Designing a minibinder against a Thiofilum NUDIX protein

This site on a NUDIX domain-containing protein from Thiofilum posed a mixed chemical problem. It combined a cluster of glutamates, aromatic and aliphatic patches, a basic edge, and loops offering backbone groups for hydrogen bonding. A binder had to cover the greasy parts without stranding the polar ones. The structures and binding effects described here were all model predictions, and experiments might show otherwise.

Target sequence: MHFCPECTSSLTQRMIGGAERTVCTAKGCRFIHWNNPTPVVAGIVKLGDEYILARNAAWPEYIYSMITGFLEAGEEPDIAIMRETQEELGLIAEEAKFIGHFIHAKRNQLLIAYLVKAHGTITLNEELTDYKLLTRDELEIYNFEPLKLTATIVKQALLQDVI

Starting binder: QRRNSEQEIDADLDELDEAYQQLRQSRNRRQRRRLRRAFRAILRQILRRLERSPNSDEQEFARNFRRLLRRGSSRRSRFYDKFLRAFMIFFNN

The two are predicted to dock like this:
């Protein structure tokens, strides 16, 4: 962060609450960079007894993964992932079961992951170019390389999805 | 060699993320305009590096994303969201 997002003034380091934090130098500006992680919602979408993996139009042809999106202001995370499911896959999301919280430390992201039950006919939006429908057994052995975080989240989802 | 190229892309991605976070928090219209220009400049640099990368997956991502940009919306906020959404899984995973 190079400049204050409130007033565009220069920034400096200051001890606040026992930690060094980036703050604005301008008089009357009380901006503090708390370095809060960016909340991201992630969804493993279940359609009947099968699970959906999707490919973003920018990704190499072999890459398939979960549905993801940024959490919007004032939006509950479970509502957010159901909205993303509807926007990207054209499905009706019925519920989102919480899987867990996951950290991507390098990008300072908090992933809030859900198993999303949905119904309907898959209709991809302009951001997606392909999808796969996998049984539980197929998903359990699916090769997510190089997507290590995705593989971790899927493994946890399957452990929780006992039915 | 390969470590040096990877470090350059990682540094560009950090700068891009900082510009995006500042843009999301900024309320000053002049700063927002400057941040949008900086974001686009950094993004173009990242795409150029990816196109010249020895990694074929990175080359493919750059070509595909440029194709997405040509088809994309005229709205600038959708452009940034589309780029970051594509990156969240591929480069942040």
């Amino acid at each position: 962060m190079h400049f204050c997002p409130e007033c565009t003034s220069s920034l400096t380091q200051r001890m606040i609450g026992g930690a060094e934090r980036t703050v604005c130098t301008a008089k009357g500006c009380r901006f503090i960079h708390w370095n809060n992680p960016t909340p991201v919602v992630a969804g493993i979408v279940k359609l009947g007894d099968e699970y959906i993996l999707a490919r973003n139009a920018a990704w190499p042809e072999y890459i398939y993964s979960m549905i993801t999106g940024f959490l919007e202001a004032g939006e509950e995370p479970d509502i957010a992932i159901m909205r993303e499911t509807q926007e990207e896959l054209g499905l009706i999301a019925e519920e989102a079961k919480f899987i867990g919280h996951f950290i991507h430390a390098k990008r300072n992201q908090l992933l809030i992951a859900y198993l999303v039950k949905a119904h309907g006919t898959i209709t991809l939006n302009e951001e997606l170019t392909d999808y796969k429908l996998l049984t539980r057994d197929e998903l359990e052995i699916y090769n997510f390389e190089p997507l290590k975080l995705t593989a971790t989240i899927v493994k946890q989802a399957l452990l929780q999805d006992v039915i | 060699q390969r470590r040096n190229s990877e470090q350059e892309i990682d540094a560009d991605l950090d700068e891009l993320d900082e510009a995006y976070q500042q843009l999301r928090q900024s309320r000053n219209r002049r700063q927002r305009r400057r941040l949008r220009r900086a974001f686009r400049a950094i993004l173009r640099q990242i795409l150029r590096r990816l196109e010249r990368s020895p990694n074929s997956d990175e080359q493919e991502f750059a070509r595909n994303f440029r194709r997405l940009l040509r088809r994309g919306s005229s709205r600038r906020s959708r452009f940034y969201d589309k780029f970051l959404r594509a990156f969240m899984i591929f480069f942040n995973n």

The binder had 93 residues, forming four helices and a short tail. Helix 3 lay along the target's A57 to Y62 loop, helix 4 reached target F70 and the glutamates, and the tail ended beside target L147 to T150. Each step mutated the reference, meaning the best design so far, initially the starting binder.

Step 1 changed R to Y at position 78, which had no stable partner, and R to K at position 85, which formed salt bridges with target E84, E88 and E127. Set against the reference, the variant was predicted to be an equivalent binder. Binder K85 kept those bridges and Y78 stayed free, suggesting that either cation suited the acidic cluster.

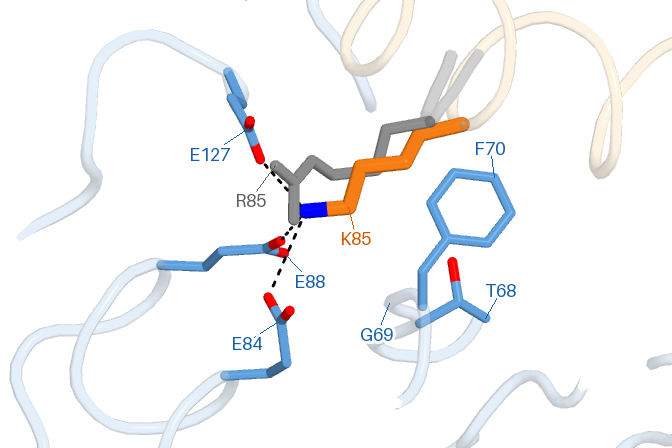
R to K at position 85 near target E84, E88 and E127, with the old side chain gray, the new one orange and target residues blue. Each close-up shows one of several predicted models, with close polar atoms joined by dashes; the text follows the consensus of the predictions, so the two can differ.

Step 2 changed R to L at position 27, which grazed target P5, and R to Y at position 85, the glutamates' partner. The computed outcome was negative for binding. Binder Y85 lost the salt bridges and only brushed target M66 and L111, while contacts shifted elsewhere. A rigid aromatic ring may have fitted poorly among the acids, though position 27 could have contributed.

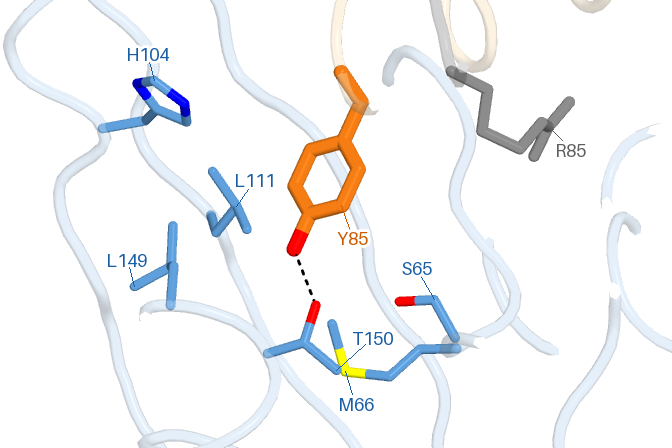
R to Y at position 85 near target M66 and L111, with the old binder laid onto the new pose.

Step 3 changed R to F at the unengaged position 78 and F to L at position 90, a tail residue resting against target W59, P60 and I63. Predicted binding stayed where it was. Binder F78 found no partner, and L90 covered the same patch as before, so an aliphatic side chain apparently sufficed.

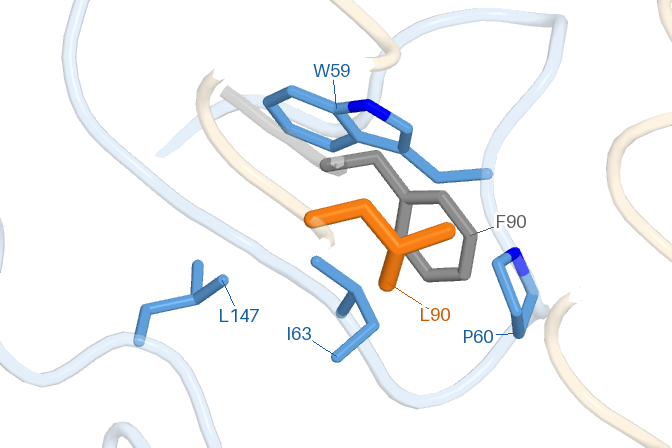
F to L at position 90 beside target W59, P60 and I63.

Step 4 changed N to L at position 64, which hydrogen bonded to the backbone of target A58 and W59, and N to Q at position 92, which bonded to target H104 and R107. Against the reference, modelled binding was far weaker. No reliable pose emerged. Leucine cannot replace an amide's hydrogen bonds and glutamine pushes its amide farther out, so either mutation could have been responsible.

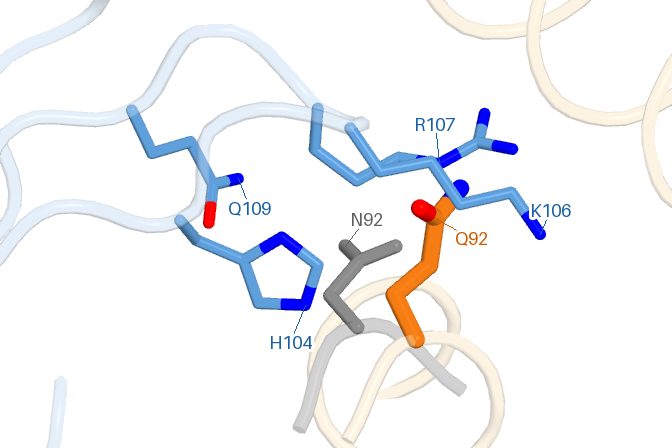
N to Q at position 92 near target H104 and R107, with the variant laid onto the earlier design's pose.

Step 5 changed D to S at position 10, salt bridged to target K106, and N to M at position 93, hydrogen bonded to target K148, L149 and T150. With both included, the binder was expected to track the reference closely. Binder S10 skimmed target R107, and M93 settled on target P146. The original polar contacts seemed dispensable, or were offset by the new packing.

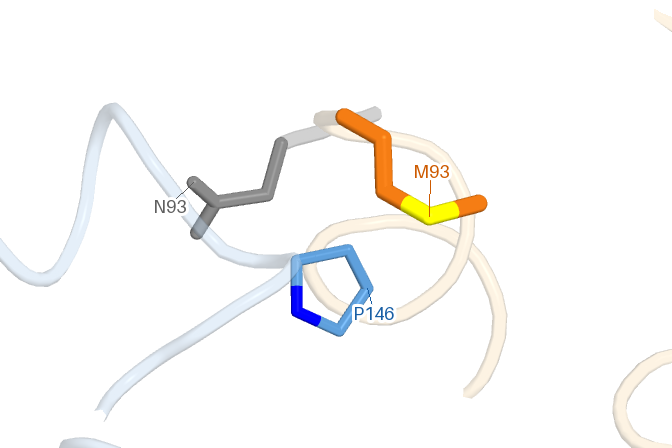
N to M at position 93 near target P146, with the old binder laid onto the new pose.

Step 6 changed Q to M at position 31, which touched target T8 and bonded to the C4 backbone, and L to F at position 68, which lay against target A57 and A58. This variant was predicted to bind about as well as the reference. Both replacements made only glancing contacts, while binder R24 gained a bond to the target's L71 backbone. Neither old side chain appeared essential.

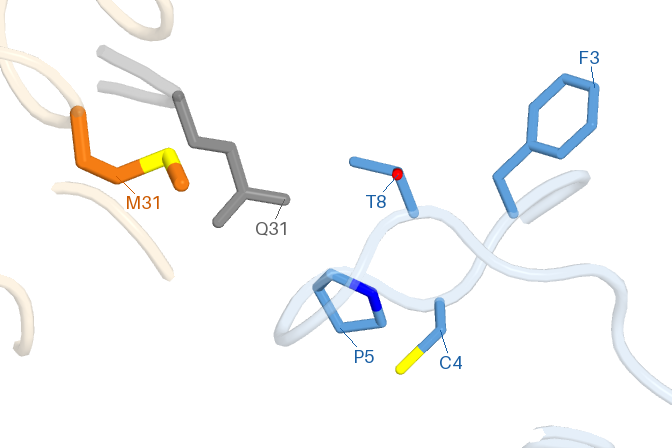
Q to M at position 31 beside target C4, P5 and T8.

Step 7 changed R to V at position 34, which leaned on target F3, and A to F at position 86, whose backbone bonded to target W59. The computed effect on binding was flat. Binder F86 kept that bond and reached target N56, A58 and E127, but V34 disengaged and R85 lost its bridge to target E84. Gains and losses may have cancelled.

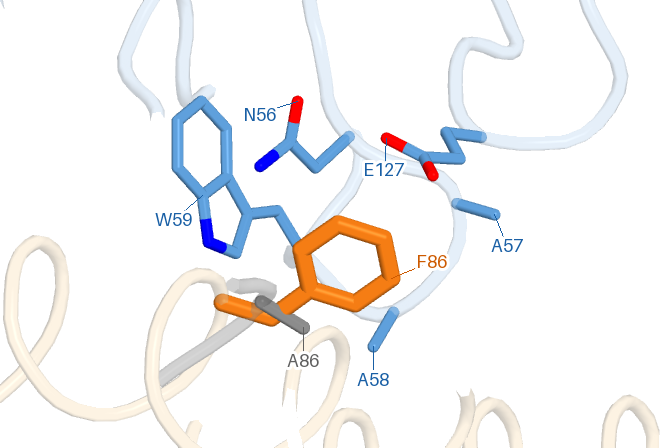
A to F at position 86 among target N56, A58, W59 and E127.

Step 8 changed Q to H at position 31, the partner of target C4 and T8, and A to G at position 86, bonded to target W59. Modelled binding hardly moved. Binder H31 just grazed target T8, and G86 preserved the backbone bond, which plausibly explained why that position accepted such different sizes.

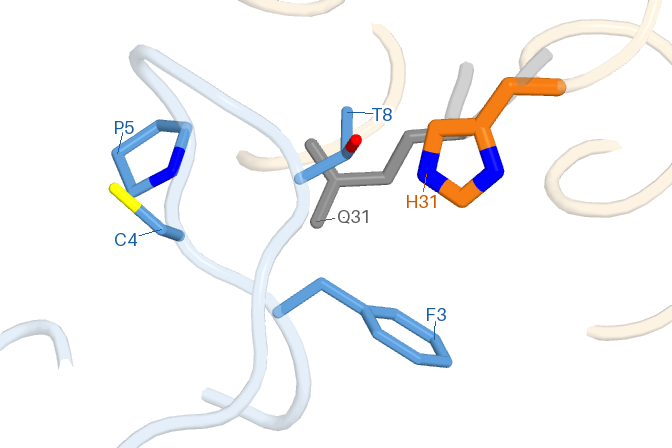
Q to H at position 31 beside target C4, P5 and T8.

Step 9 changed D to T at position 17, in light contact with target R107, and Q to E at position 22, against target M1. Relative to the reference, predicted binding was equivalent. Binder T17 remained marginal, while E22 added hydrogen bonds to the backbone of target M1 and H2. Contacts with target P5 and T8 were lost, however, and bonds to a potentially mobile terminus may be worth little.

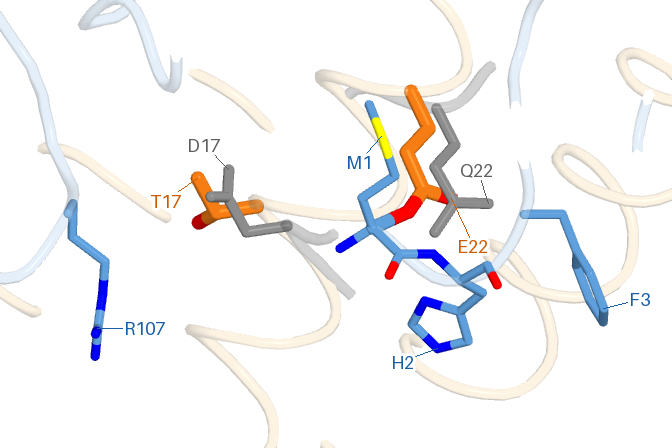
Q to E at position 22 and D to T at position 17, with target M1, H2 and R107.

Step 10 changed E to P at position 60, which touched target P60 and bonded to the E61 backbone, and N to R at position 92, the partner of target H104 and R107. With these mutations, the binder was expected to fall far short of the reference. It could not be placed with confidence. Proline may have disrupted helix 3, but both variants that lengthened binder N92 had lost their pose, casting suspicion on that position too.

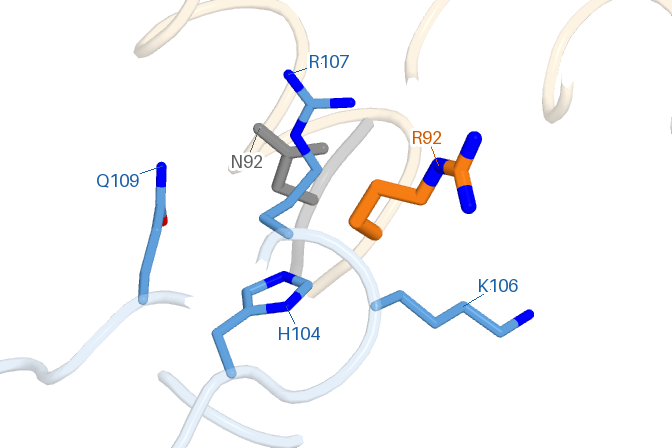
N to R at position 92 near target H104, K106 and R107.

Step 11 changed L to I at position 13, against target R107, and L to F at position 68, against target A57 and A58. The variant was modelled as an equivalent binder. Binder I13 kept its partner, and F68 packed against target E126 and E127 instead, apparently an even trade. The starting design remained the reference.

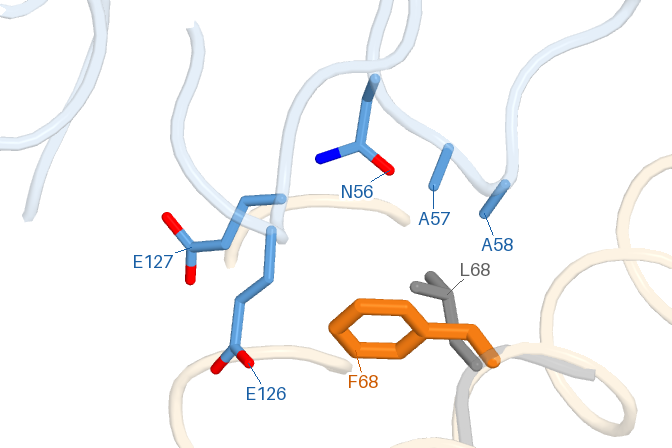
L to F at position 68 among target A57, A58, E126 and E127.

Step 12 changed L to S at position 84, which rested on target F70, and F to G at position 91, which had no lasting contact. The computed outcome was strongly positive for binding, and this design became the reference. Binder S84 still touched target F70, G91 brushed target H104 and K106, M88 gained packing and a backbone bond with target H104, and I89 reached target I63. Some polar contacts went, including the bridge from binder R85 to target E84.

The tail also rearranged, with binder F90 leaving the target's W59 patch and N92 moving to target L147 and K148. I suspect that glycine's flexibility let the tail settle better, although the two mutations were never separated.

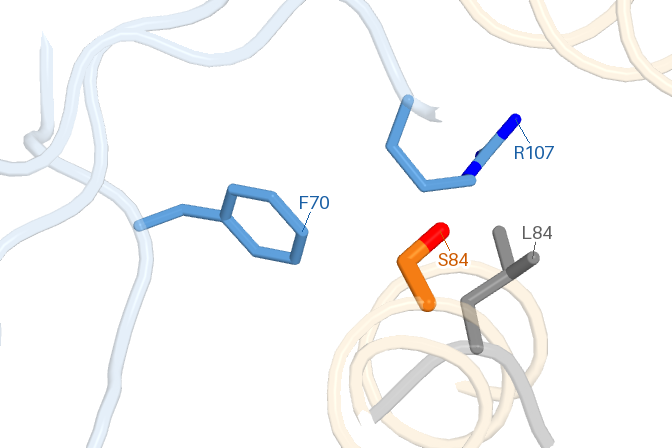
L to S at position 84 with target F70 and R107.

Step 13 changed Q to E at position 22, now only skimming target P5, and R to S at position 85, bridged to target E88 and E127. Predicted binding stayed level with the new reference. Binder E22 touched target H2, S85 bonded to the target's T68 backbone, and Y20 gained packing on target F70. Such contacts may have compensated for the lost salt bridges.

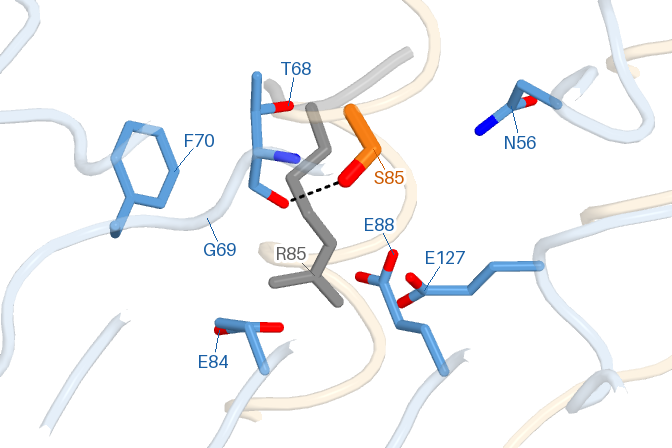
R to S at position 85 near target T68, E88 and E127.

Step 14 changed E to S at position 15, which grazed target H2, and R to N at position 85, paired with target E88 and E127. Against the reference, computed binding was equivalent. Binder S15 had no partner, and N85 hydrogen bonded to target T68. Charge at position 85 thus seemed optional in this background, hinting that tyrosine's earlier difficulty lay in its shape.

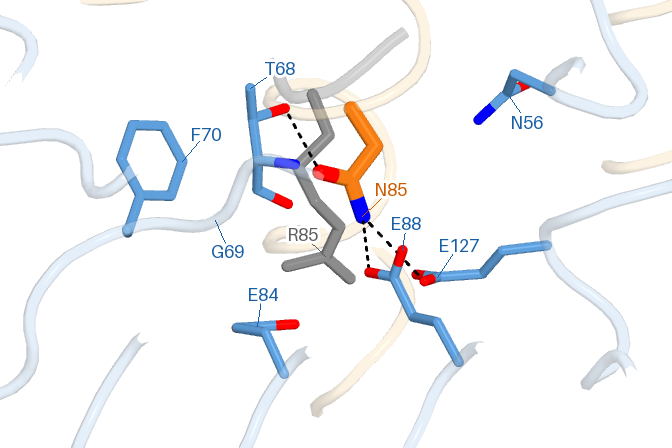
R to N at position 85 near target T68, E88 and E127.

Step 15 changed F to L at position 61, packed against target A58 and W59, and G to P at position 91, lightly touching target H104 and K106. Carrying both, the binder was expected to underperform the reference. Binder L61 kept its partners and P91 met target K106, but M88 lost its packing on target H104, as did N92 on target L147. Proline may have constrained the tail, though the smaller side chain at position 61 could also have mattered.

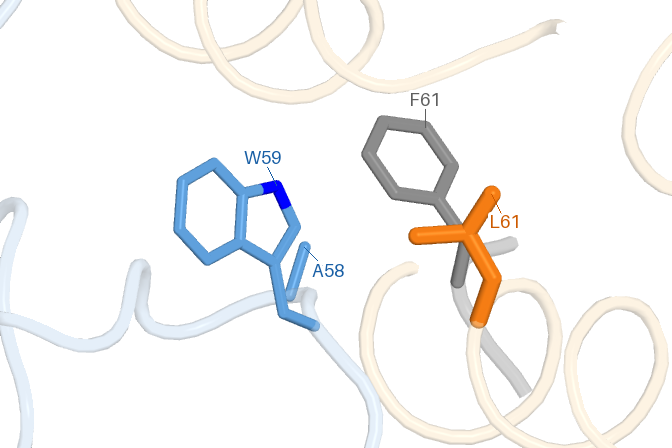
F to L at position 61 beside target A58 and W59.

Step 16 changed F to M at position 87, which lay against target R107, and F to I at position 90, which skimmed target H104 and K106. The variant was predicted to be a much weaker binder than the reference. Binder M87 traded packing for a backbone bond to target R107, I90 had no stable contact, and M88, I89 and N92 each lost interactions. Since leucine had been tolerated at position 90 before the tail moved, isoleucine's branching near the backbone or the missing ring at 87 were plausible causes. The contacts alone did not explain so large a drop.

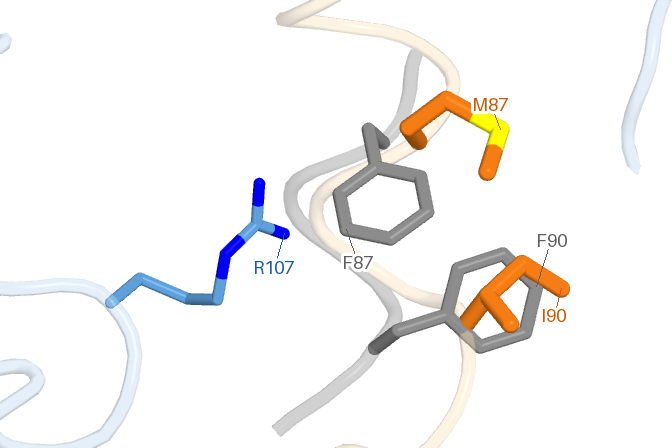
F to M at position 87 and F to I at position 90, with target R107.

Step 17 changed Q to K at position 21, by now without a steady partner, and I to F at position 89, nestled against target W59, I63 and L147. Predicted binding improved, and both mutations were kept. Binder F89 held those contacts and added target P60, while K21 bonded to the target's N36 backbone. Helix 1 also gained contacts with target H33, F70 and L71, although binder M88 left target H104. Fuller packing by the ring, a better seated helix 1, or both could have accounted for the gain.

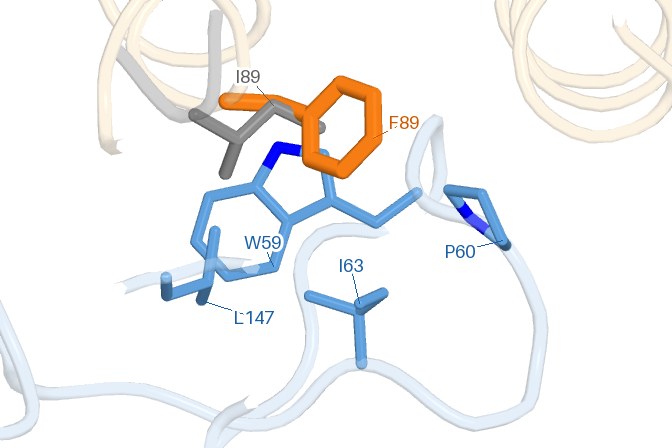
I to F at position 89 among target W59, P60, I63 and L147.

That design was the best overall, with a confidently modelled interface and far better predicted binding than the start. It carried Q to K at position 21, L to S at 84, I to F at 89 and F to G at 91.

Final binder: QRRNSEQEIDADLDELDEAYKQLRQSRNRRQRRRLRRAFRAILRQILRRLERSPNSDEQEFARNFRRLLRRGSSRRSRFYDKFSRAFMFFGNN

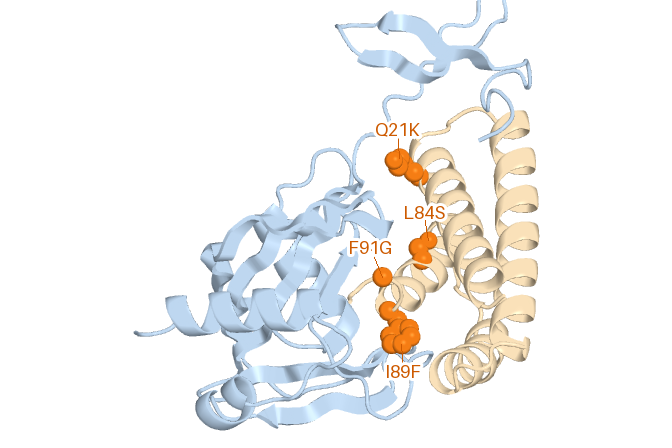
The final complex, with the target pale blue, the binder pale orange and side chains that differ from the start as orange spheres.

The predictions favored an interface carried by the binder's helix 4 and tail, supported by F61 and N64 against the target's A58 and W59. They favored an aromatic at 89 for the target's W59, P60, I63 and L147 patch together with lysine at 21, and serine at 84 together with glycine at 91, each supported only as a pair. Binder M88, never varied, covered target V40, T68 and F70, while N92 ended up hydrogen bonded along target K148 to T150. Position 85 accepted either a cation for the glutamates or a small polar group for target T68, and mutations at 22, 31, 68, 78 and 86 made little difference.

With the same caution about paired mutations, the predictions argued against tyrosine at 85, proline at 60 or 91, leucine at 61 or 64, longer side chains at 92, and methionine at 87 combined with isoleucine at 90. Above all, they favored a well filled hydrophobic patch followed by a tail flexible enough to meet the target's backbone.